Editing a minibinder against a sliding clamp protein

The target was the DNA polymerase III beta sliding clamp C-terminal domain-containing protein from Ligilactobacillus agilis.

Target sequence: MDELKPYNSHFKKLERGVNNKPIIPMETFNNFLYYGNASVMVKTKVDTHVNQVESNADRLAMVTERYFVDELYSHQITLETKVFKNIFQVIPKGLKTNDYLKITINPDSIIMKPHESLRELMEVKLNIDLGIEEPFMFAVNPVYVRDVLMLLSSLKIKSFKLKYTDSNLRPLMFEADDIQVVVAPVRLPNM

Starting binder sequence: SSGFVVILVLSDIIEKINEKSEKEIDEEAEKFEDEIEGLDDEKEIQKAIERYKKKVEEIVEKNN

Predicted structure:
Amino acid sequence: MDELKPYNSHFKKLERGVNNKPIIPMETFNNFLYYGNASVMVKTKVDTHVNQVESNADRLAMVTERYFVDELYSHQITLETKVFKNIFQVIPKGLKTNDYLKITINPDSIIMKPHESLRELMEVKLNIDLGIEEPFMFAVNPVYVRDVLMLLSSLKIKSFKLKYTDSNLRPLMFEADDIQVVVAPVRLPNM
Amino acid sequence: SSGFVVILVLSDIIEKINEKSEKEIDEEAEKFEDEIEGLDDEKEIQKAIERYKKKVEEIVEKNN
């Protein structure tokens, strides 16, 4: 059960979410553990089997095809887990469910702004060469991203890829080793 | 209605945040959230952000 402990901890956090329906309960399919809700989906290779009374094999195959195929994501950056987690440490937790975080990735920086509670007057900037040509701006619920970073940290993952598309209304994928986590972005006015 | 001051918080300090700093920053972030919940005015929000920035800088410096 030590293999599953970080994933169980993360899954419990997802169950507490306001929009936690539908829930994909933890289940293994083709040597991958799946779980998630409408906003966050996890697929990761595990050696431990997790059975459900009623298997969702067809649904898990559909989830894989819809979210976890690399060809869906045309862009990526590589980030250090500790550095990215530390940015979120400085940003207030946004304990209200409506205080989303605007994130801009530029070729030479990451900029994060809380959207609502601070009227976008607070900005956190990290100077970093990301190896991309074009800026990309998206919005997220910071609780979901913070929880993913805590999962990666508990798994001792020092770096990960953030994969994205040309649209800031399509999912974002955090990928490291055999672990894939998809987070739904938030649509904000005038984005 | 003319330009707002955009506060650039601490790219240089982010790499220095360690386990000792994290708990203290969490505590200050909670105080900051409580402070801003009561604020309507952008100048007062900006002052609160500046106070929070300074406290985070002090916490990181103290623990390094």

All structures and outcomes here were computed predictions, and none was measured in a laboratory.

The first candidate, Glu42Leu + Ile49Tyr, ranked far lower than the starting design, which remained the baseline. Both positions lay in the binder's second helix, where Glu42 had rested against target Leu121 and Ile49 had nestled among target Leu118, Leu121 and Met122. The edited binder could not be placed reliably on the target. A bulky tyrosine with a polar tip may have fitted that hydrophobic patch poorly, but the two edits were not separated.

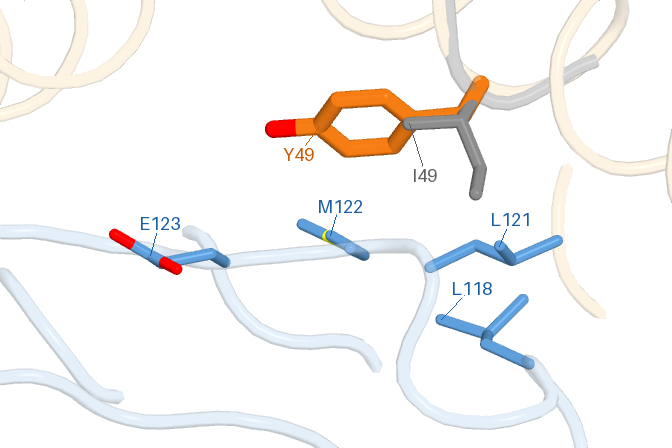
Ile49Tyr laid onto the earlier pose, with the old side chain gray, the new one orange, and target Leu118, Leu121, Met122 and Glu123 blue. Only one of the repeated predictions is pictured each time, with dashes for its possible hydrogen bonds; the text counts only contacts that most of the models share.

With Tyr52Gly, predicted affinity fell steeply. Tyr52, also in the binder's second helix, had hydrogen-bonded to the backbone of target Val90 and leaned on target Met122. Glycine removed the whole side chain, and no dependable binding arrangement emerged. The cost could have come from those lost contacts, from glycine's tendency to destabilize helices, or from both.

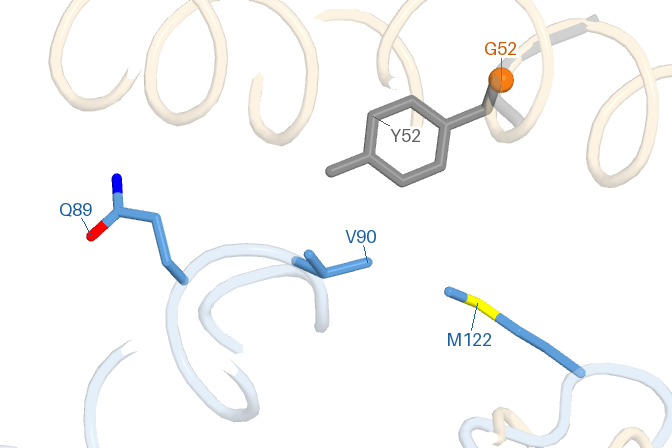
Tyr52Gly laid onto the earlier pose, beside target Gln89, Val90 and Met122.

Glu22Leu, in the binder's first helix, left the ranking about level and was not kept. The glutamate had formed a salt bridge with target Lys85 and contacted target Gln89, partly through a backbone hydrogen bond. Leucine instead lay against target Asn86 and Gln89, while other contacts came and went along the binder's strand and following loop. The salt bridge therefore seemed replaceable.

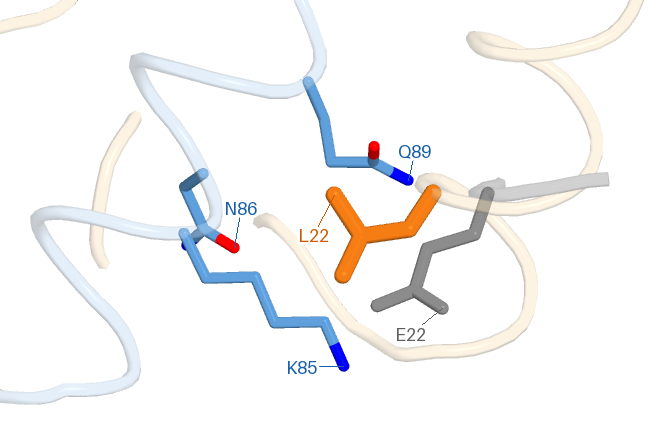
Glu22Leu with target Lys85, Asn86 and Gln89.

Ile25Lys + Ile49Met ranked far below the baseline. Binder Ile25, in the first helix, had sat against target Gln89, and binder Ile49 against the hydrophobic patch. The new complex was too uncertain for its contacts to be read. Placing a charge at a nonpolar position while reshaping a second one plausibly disturbed the packing of both helices.

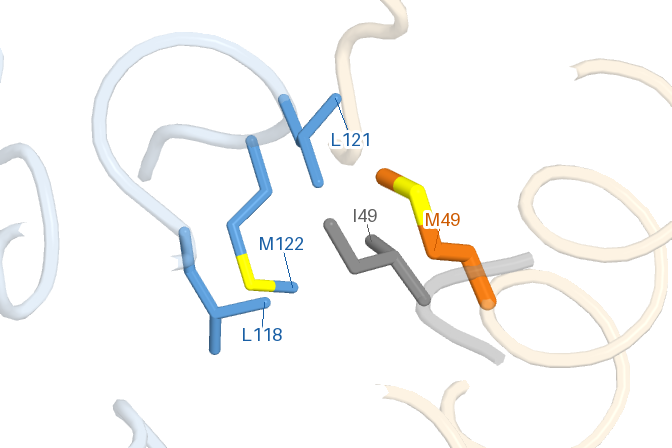
Ile49Met with target Leu118, Leu121 and Met122.

For Glu22Ser + Ile45Tyr, predicted affinity fell. Binder Ser22 hydrogen-bonded to target Gln89 but lacked the glutamate's packing there and its salt bridge to target Lys85. In the second helix, Tyr45 still met target Leu118 and Leu121 but lost the isoleucine's contact with target Arg119. Either loss could have contributed.

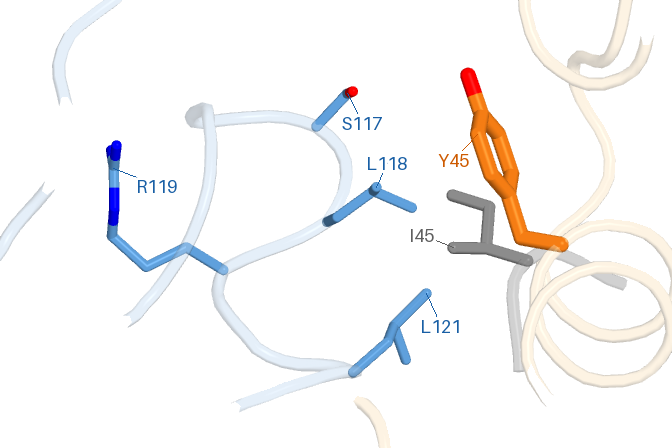
Ile45Tyr with target Ser117, Leu118, Arg119 and Leu121.

Glu33Thr + Glu42Arg made no clear difference to the ranking, so the baseline stood. Glu33, in the binder's first helix, had touched target Pro92 and Leu95 and hydrogen-bonded to the backbone of target Lys93 and Gly94. The shorter threonine kept only the Leu95 contact. Binder Arg42 exchanged contact with target Leu121 for a salt bridge to target Glu120. Either the lost interactions mattered little or the gains offset them.

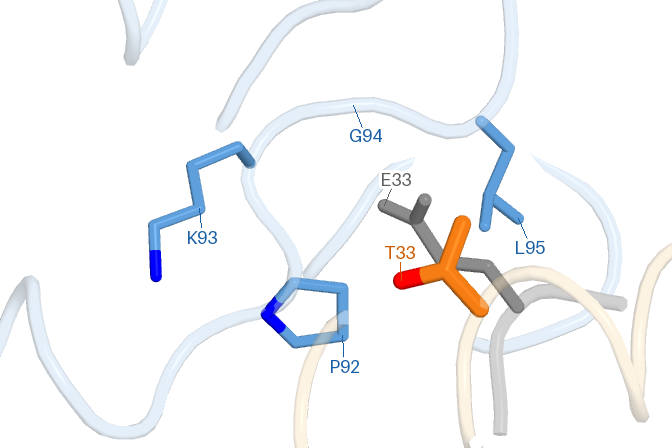
Glu33Thr with target Pro92, Lys93, Gly94 and Leu95.

Phe32Glu + Tyr52Phe sent predicted affinity sharply down. The ring of Phe32, in the binder's first helix, had covered target Pro92 and Leu118, a nonpolar surface ill suited to a carboxylate. Phenylalanine at binder position 52 preserved a ring but lacked the hydroxyl to bond with the backbone of target Val90. No trustworthy placement was found, and either edit could have been responsible.

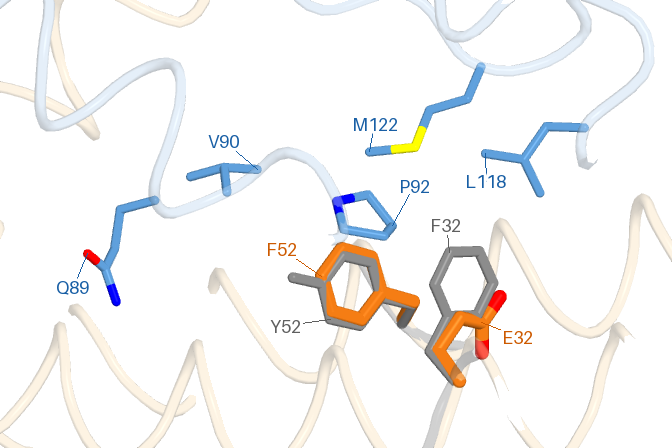
Phe32Glu + Tyr52Phe laid onto the earlier pose, with target Gln89, Val90, Pro92, Leu118 and Met122.

Glu37Gly ranked about even with the baseline and was not carried forward. Glu37, in the binder's first helix, had lain against target Lys96 and formed a salt bridge with it, whereas glycine made no lasting contact. Exposed charge pairs compete with water and often contribute little, which may explain why this one could be spared.

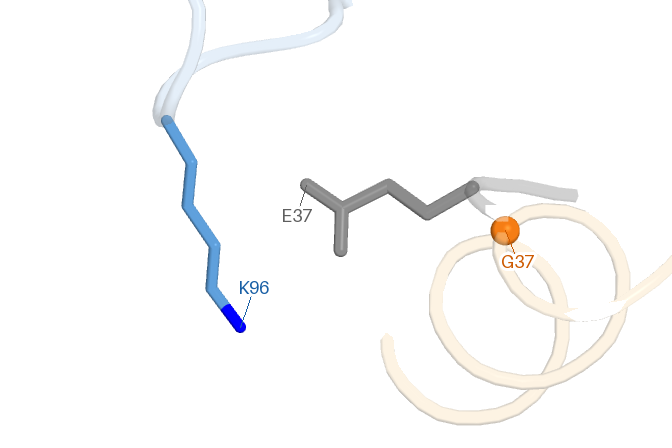
Glu37Gly with target Lys96.

The candidate carrying Asp26Glu + Ile49Phe ranked lower. In the binder's first helix, position 26 traded a hydrogen bond to target Gln89 for a salt bridge with target Arg146. Binder Phe49 reached target Met122 but no longer Leu118 or Leu121, and binder Phe32 also lost touch with target Leu118. The thinner coverage of the patch offered a likely explanation, although the edit at 26 could not be ruled out.

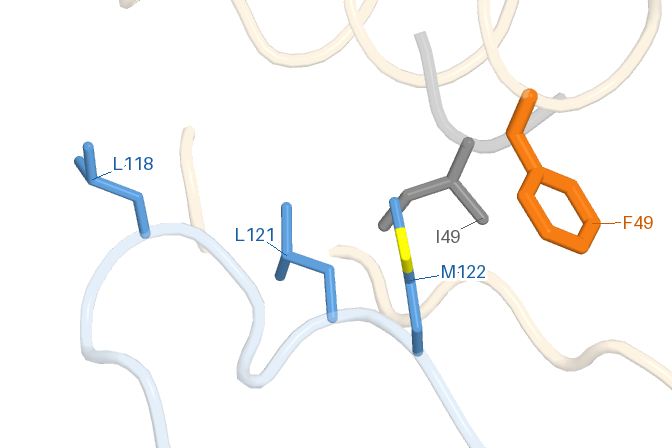
Ile49Phe with target Leu118, Leu121 and Met122.

With Lys16Glu + Ile49Met, predicted affinity dropped. Position 16, in a binder loop, made no stable target contact with either charge. Binder Met49 retained only target Met122, and binder Phe32 again parted from target Leu118. The binder also shifted on the target, and its Glu15 gained a backbone hydrogen bond to target Lys82, apparently too little to compensate.

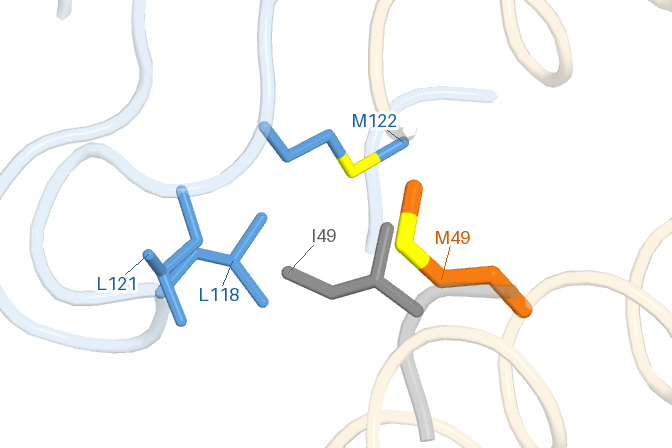
Ile49Met beside target Leu118, Leu121 and Met122.

Ile49Met on its own ranked below the baseline. Methionine touched target Met122 but missed Leu118 and Leu121, and binder Phe32 once more lost target Leu118. This isolated a cost at position 49 and suggested that hydrophobicity was not enough: the compact, branched shape of isoleucine seemed to fit where flexible or aromatic side chains did not. It also implied that Ile25Lys had added to the much larger fall seen when those two edits were paired.

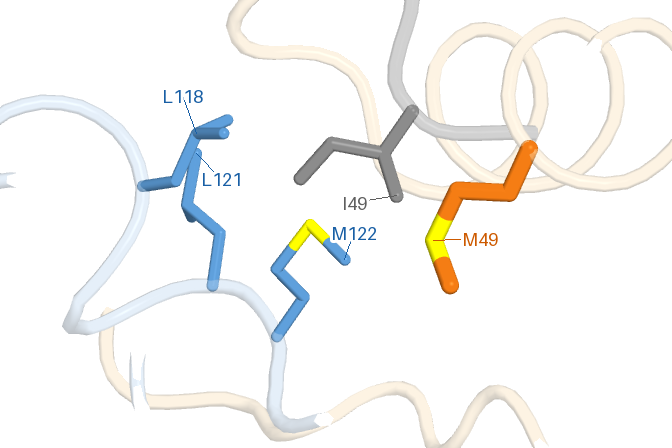
Ile49Met shown with target Leu118, Leu121 and Met122.

With Phe4Leu + Ser11Thr, predicted affinity rose, and both edits entered the baseline. They sat in the loops flanking the binder's strand, which paired with a target strand. Phe4 had rested on target Leu121, whereas leucine only grazed target Glu120 and Leu121. Ser11 had shared a backbone hydrogen bond with target Lys125; threonine bonded instead to the backbone of target Asn127 and kept the contact with target Leu126. Threonine's preference for extended backbones may have helped, but neither edit was tested alone.

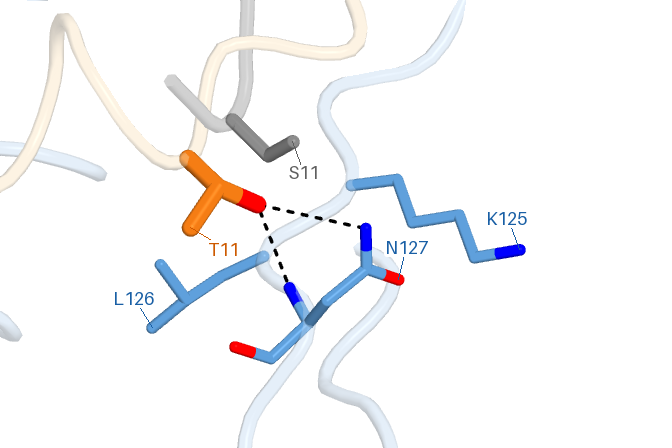
Ser11Thr with target Lys125, Leu126 and Asn127.

Glu33Val + Ile45Leu ranked much the same as the new baseline and was set aside. Binder Glu33 had touched target Pro92 and hydrogen-bonded to target His115 and the backbone of Lys93 and Gly94, while valine simply lay against Gly94. Binder Leu45 kept target Leu121 and added Leu118, which binder Ile36 lost. Once again, the hydrogen bonds at position 33 appeared dispensable.

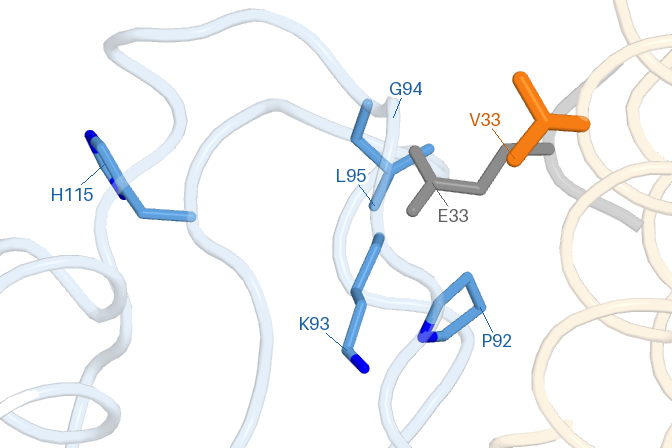
Glu33Val with target Pro92, Lys93, Gly94, Leu95 and His115.

Phe32Leu + Tyr52Arg brought a large fall in predicted affinity. In the baseline, binder Phe32 spanned target Pro92, Leu118 and Met122, and binder Tyr52 bonded to the backbone of target Val90. With a smaller aliphatic group and a flexible charged one replacing those rings, the prediction settled on no reliable complex. This fitted the earlier losses involving Tyr52, though the share owed to Phe32 remained unknown.

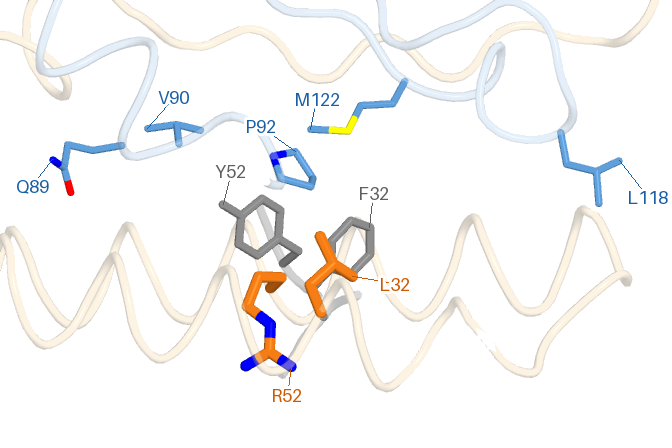
Phe32Leu + Tyr52Arg with target Gln89, Val90, Pro92, Leu118 and Met122.

Glu22Arg + Gln46Arg ranked higher and became the baseline. Binder Arg22 gave up the salt bridge to target Lys85, placing a like charge nearby, but stayed against target Gln89 and gained a hydrogen bond to target Asn86 and a backbone hydrogen bond to Gln89. In the second helix, Arg46 just brushed target Leu121, where glutamine had made no consistent contact. Binder Ile25 also reached target Val90. Arginine's reach and hydrogen bonding may have outweighed the repulsion, but the gain belonged to the pair of edits.

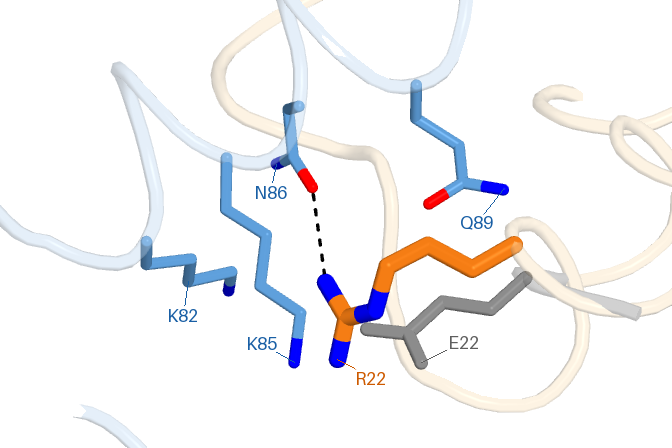
Glu22Arg with target Lys82, Lys85, Asn86 and Gln89.

Val9Asp, in the binder's strand, produced a large rise in predicted affinity and was kept. Valine had rested against target Val90 and Val124, whereas aspartate only skimmed target Lys125 and Asn127, so its own contacts did not explain the gain. Its neighbors changed, however: binder Ile7 met target Glu123, binder Leu8 gained a backbone hydrogen bond with target Lys125, and binder Leu10 settled on target Val90, although binder Thr11 left target Leu126. Aspartate's preference for water may have favored a strand arrangement in which those neighbors fitted better.

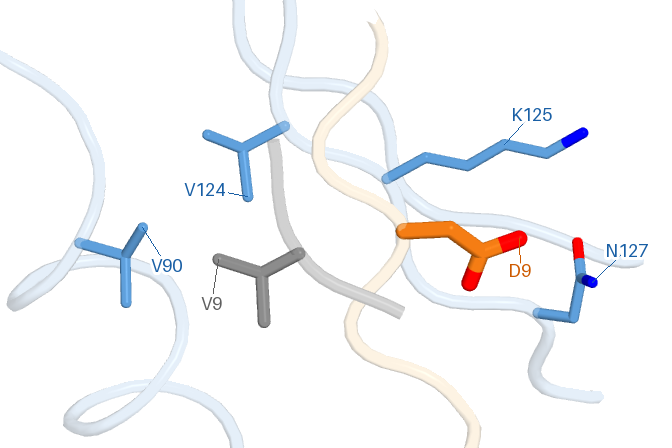
Val9Asp with target Val90, Val124, Lys125 and Asn127.

Val6Tyr + Arg22Asp ranked far lower, leaving the baseline unchanged. In the binder's strand, Tyr6 preserved valine's backbone hydrogen bonds with target Leu121 and Glu123. Binder Asp22 hydrogen-bonded to target Gln89 but lost arginine's contacts with target Lys85 and Asn86, and binder Ile14 and Ile17 lost their backbone hydrogen bonds to Asn86 as well. A loosened hold around that asparagine was a plausible cause, though the tyrosine might also have carried a cost.

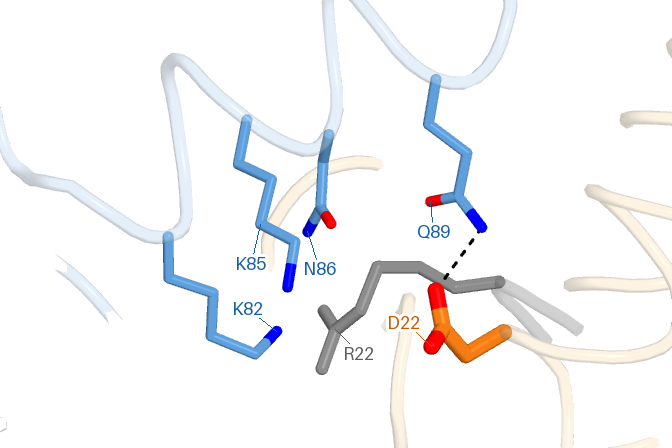
Arg22Asp with target Lys82, Lys85, Asn86 and Gln89.

The best design overall carried Phe4Leu + Val9Asp + Ser11Thr + Glu22Arg + Gln46Arg. It ranked far higher than the start, and its interface was predicted with confidence.

Final binder sequence: SSGLVVILDLTDIIEKINEKSRKEIDEEAEKFEDEIEGLDDEKEIRKAIERYKKKVEEIVEKNN

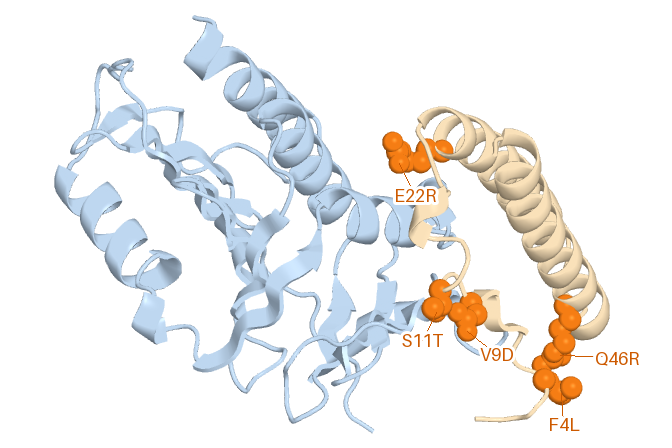
The whole final complex, with the target pale blue, the binder pale orange and the side chains that differ from the start as orange spheres.

Against this target, the predictions favored a binder strand paired through its backbone with target Leu121, Glu123 and Lys125, with binder Leu8 and Leu10 supplying nonpolar contacts. Aspartate was strongly preferred to valine at binder position 9, and Thr11 was favored together with Leu4. Near target Asn86 and Gln89, the best design used binder Ile14, Ile17, a nonpolar Ile25 and a long side chain at 22, where arginine ranked highest in company with Arg46. Short serine or aspartate at 22 appeared only in lower-ranked pairs.

Over the target's nonpolar surface of Val90, Pro92, Leu118, Leu121 and Met122, the predictions favored a branched isoleucine at binder position 49, a hydrogen-bonding tyrosine at 52 and, less certainly, an aromatic phenylalanine at 32. Binder positions 33 and 37 were tolerant despite their polar contacts. The edits to avoid were those that reshaped Ile49, replaced Tyr52 or, on the evidence of paired edits, put a charge at binder position 25 or 32.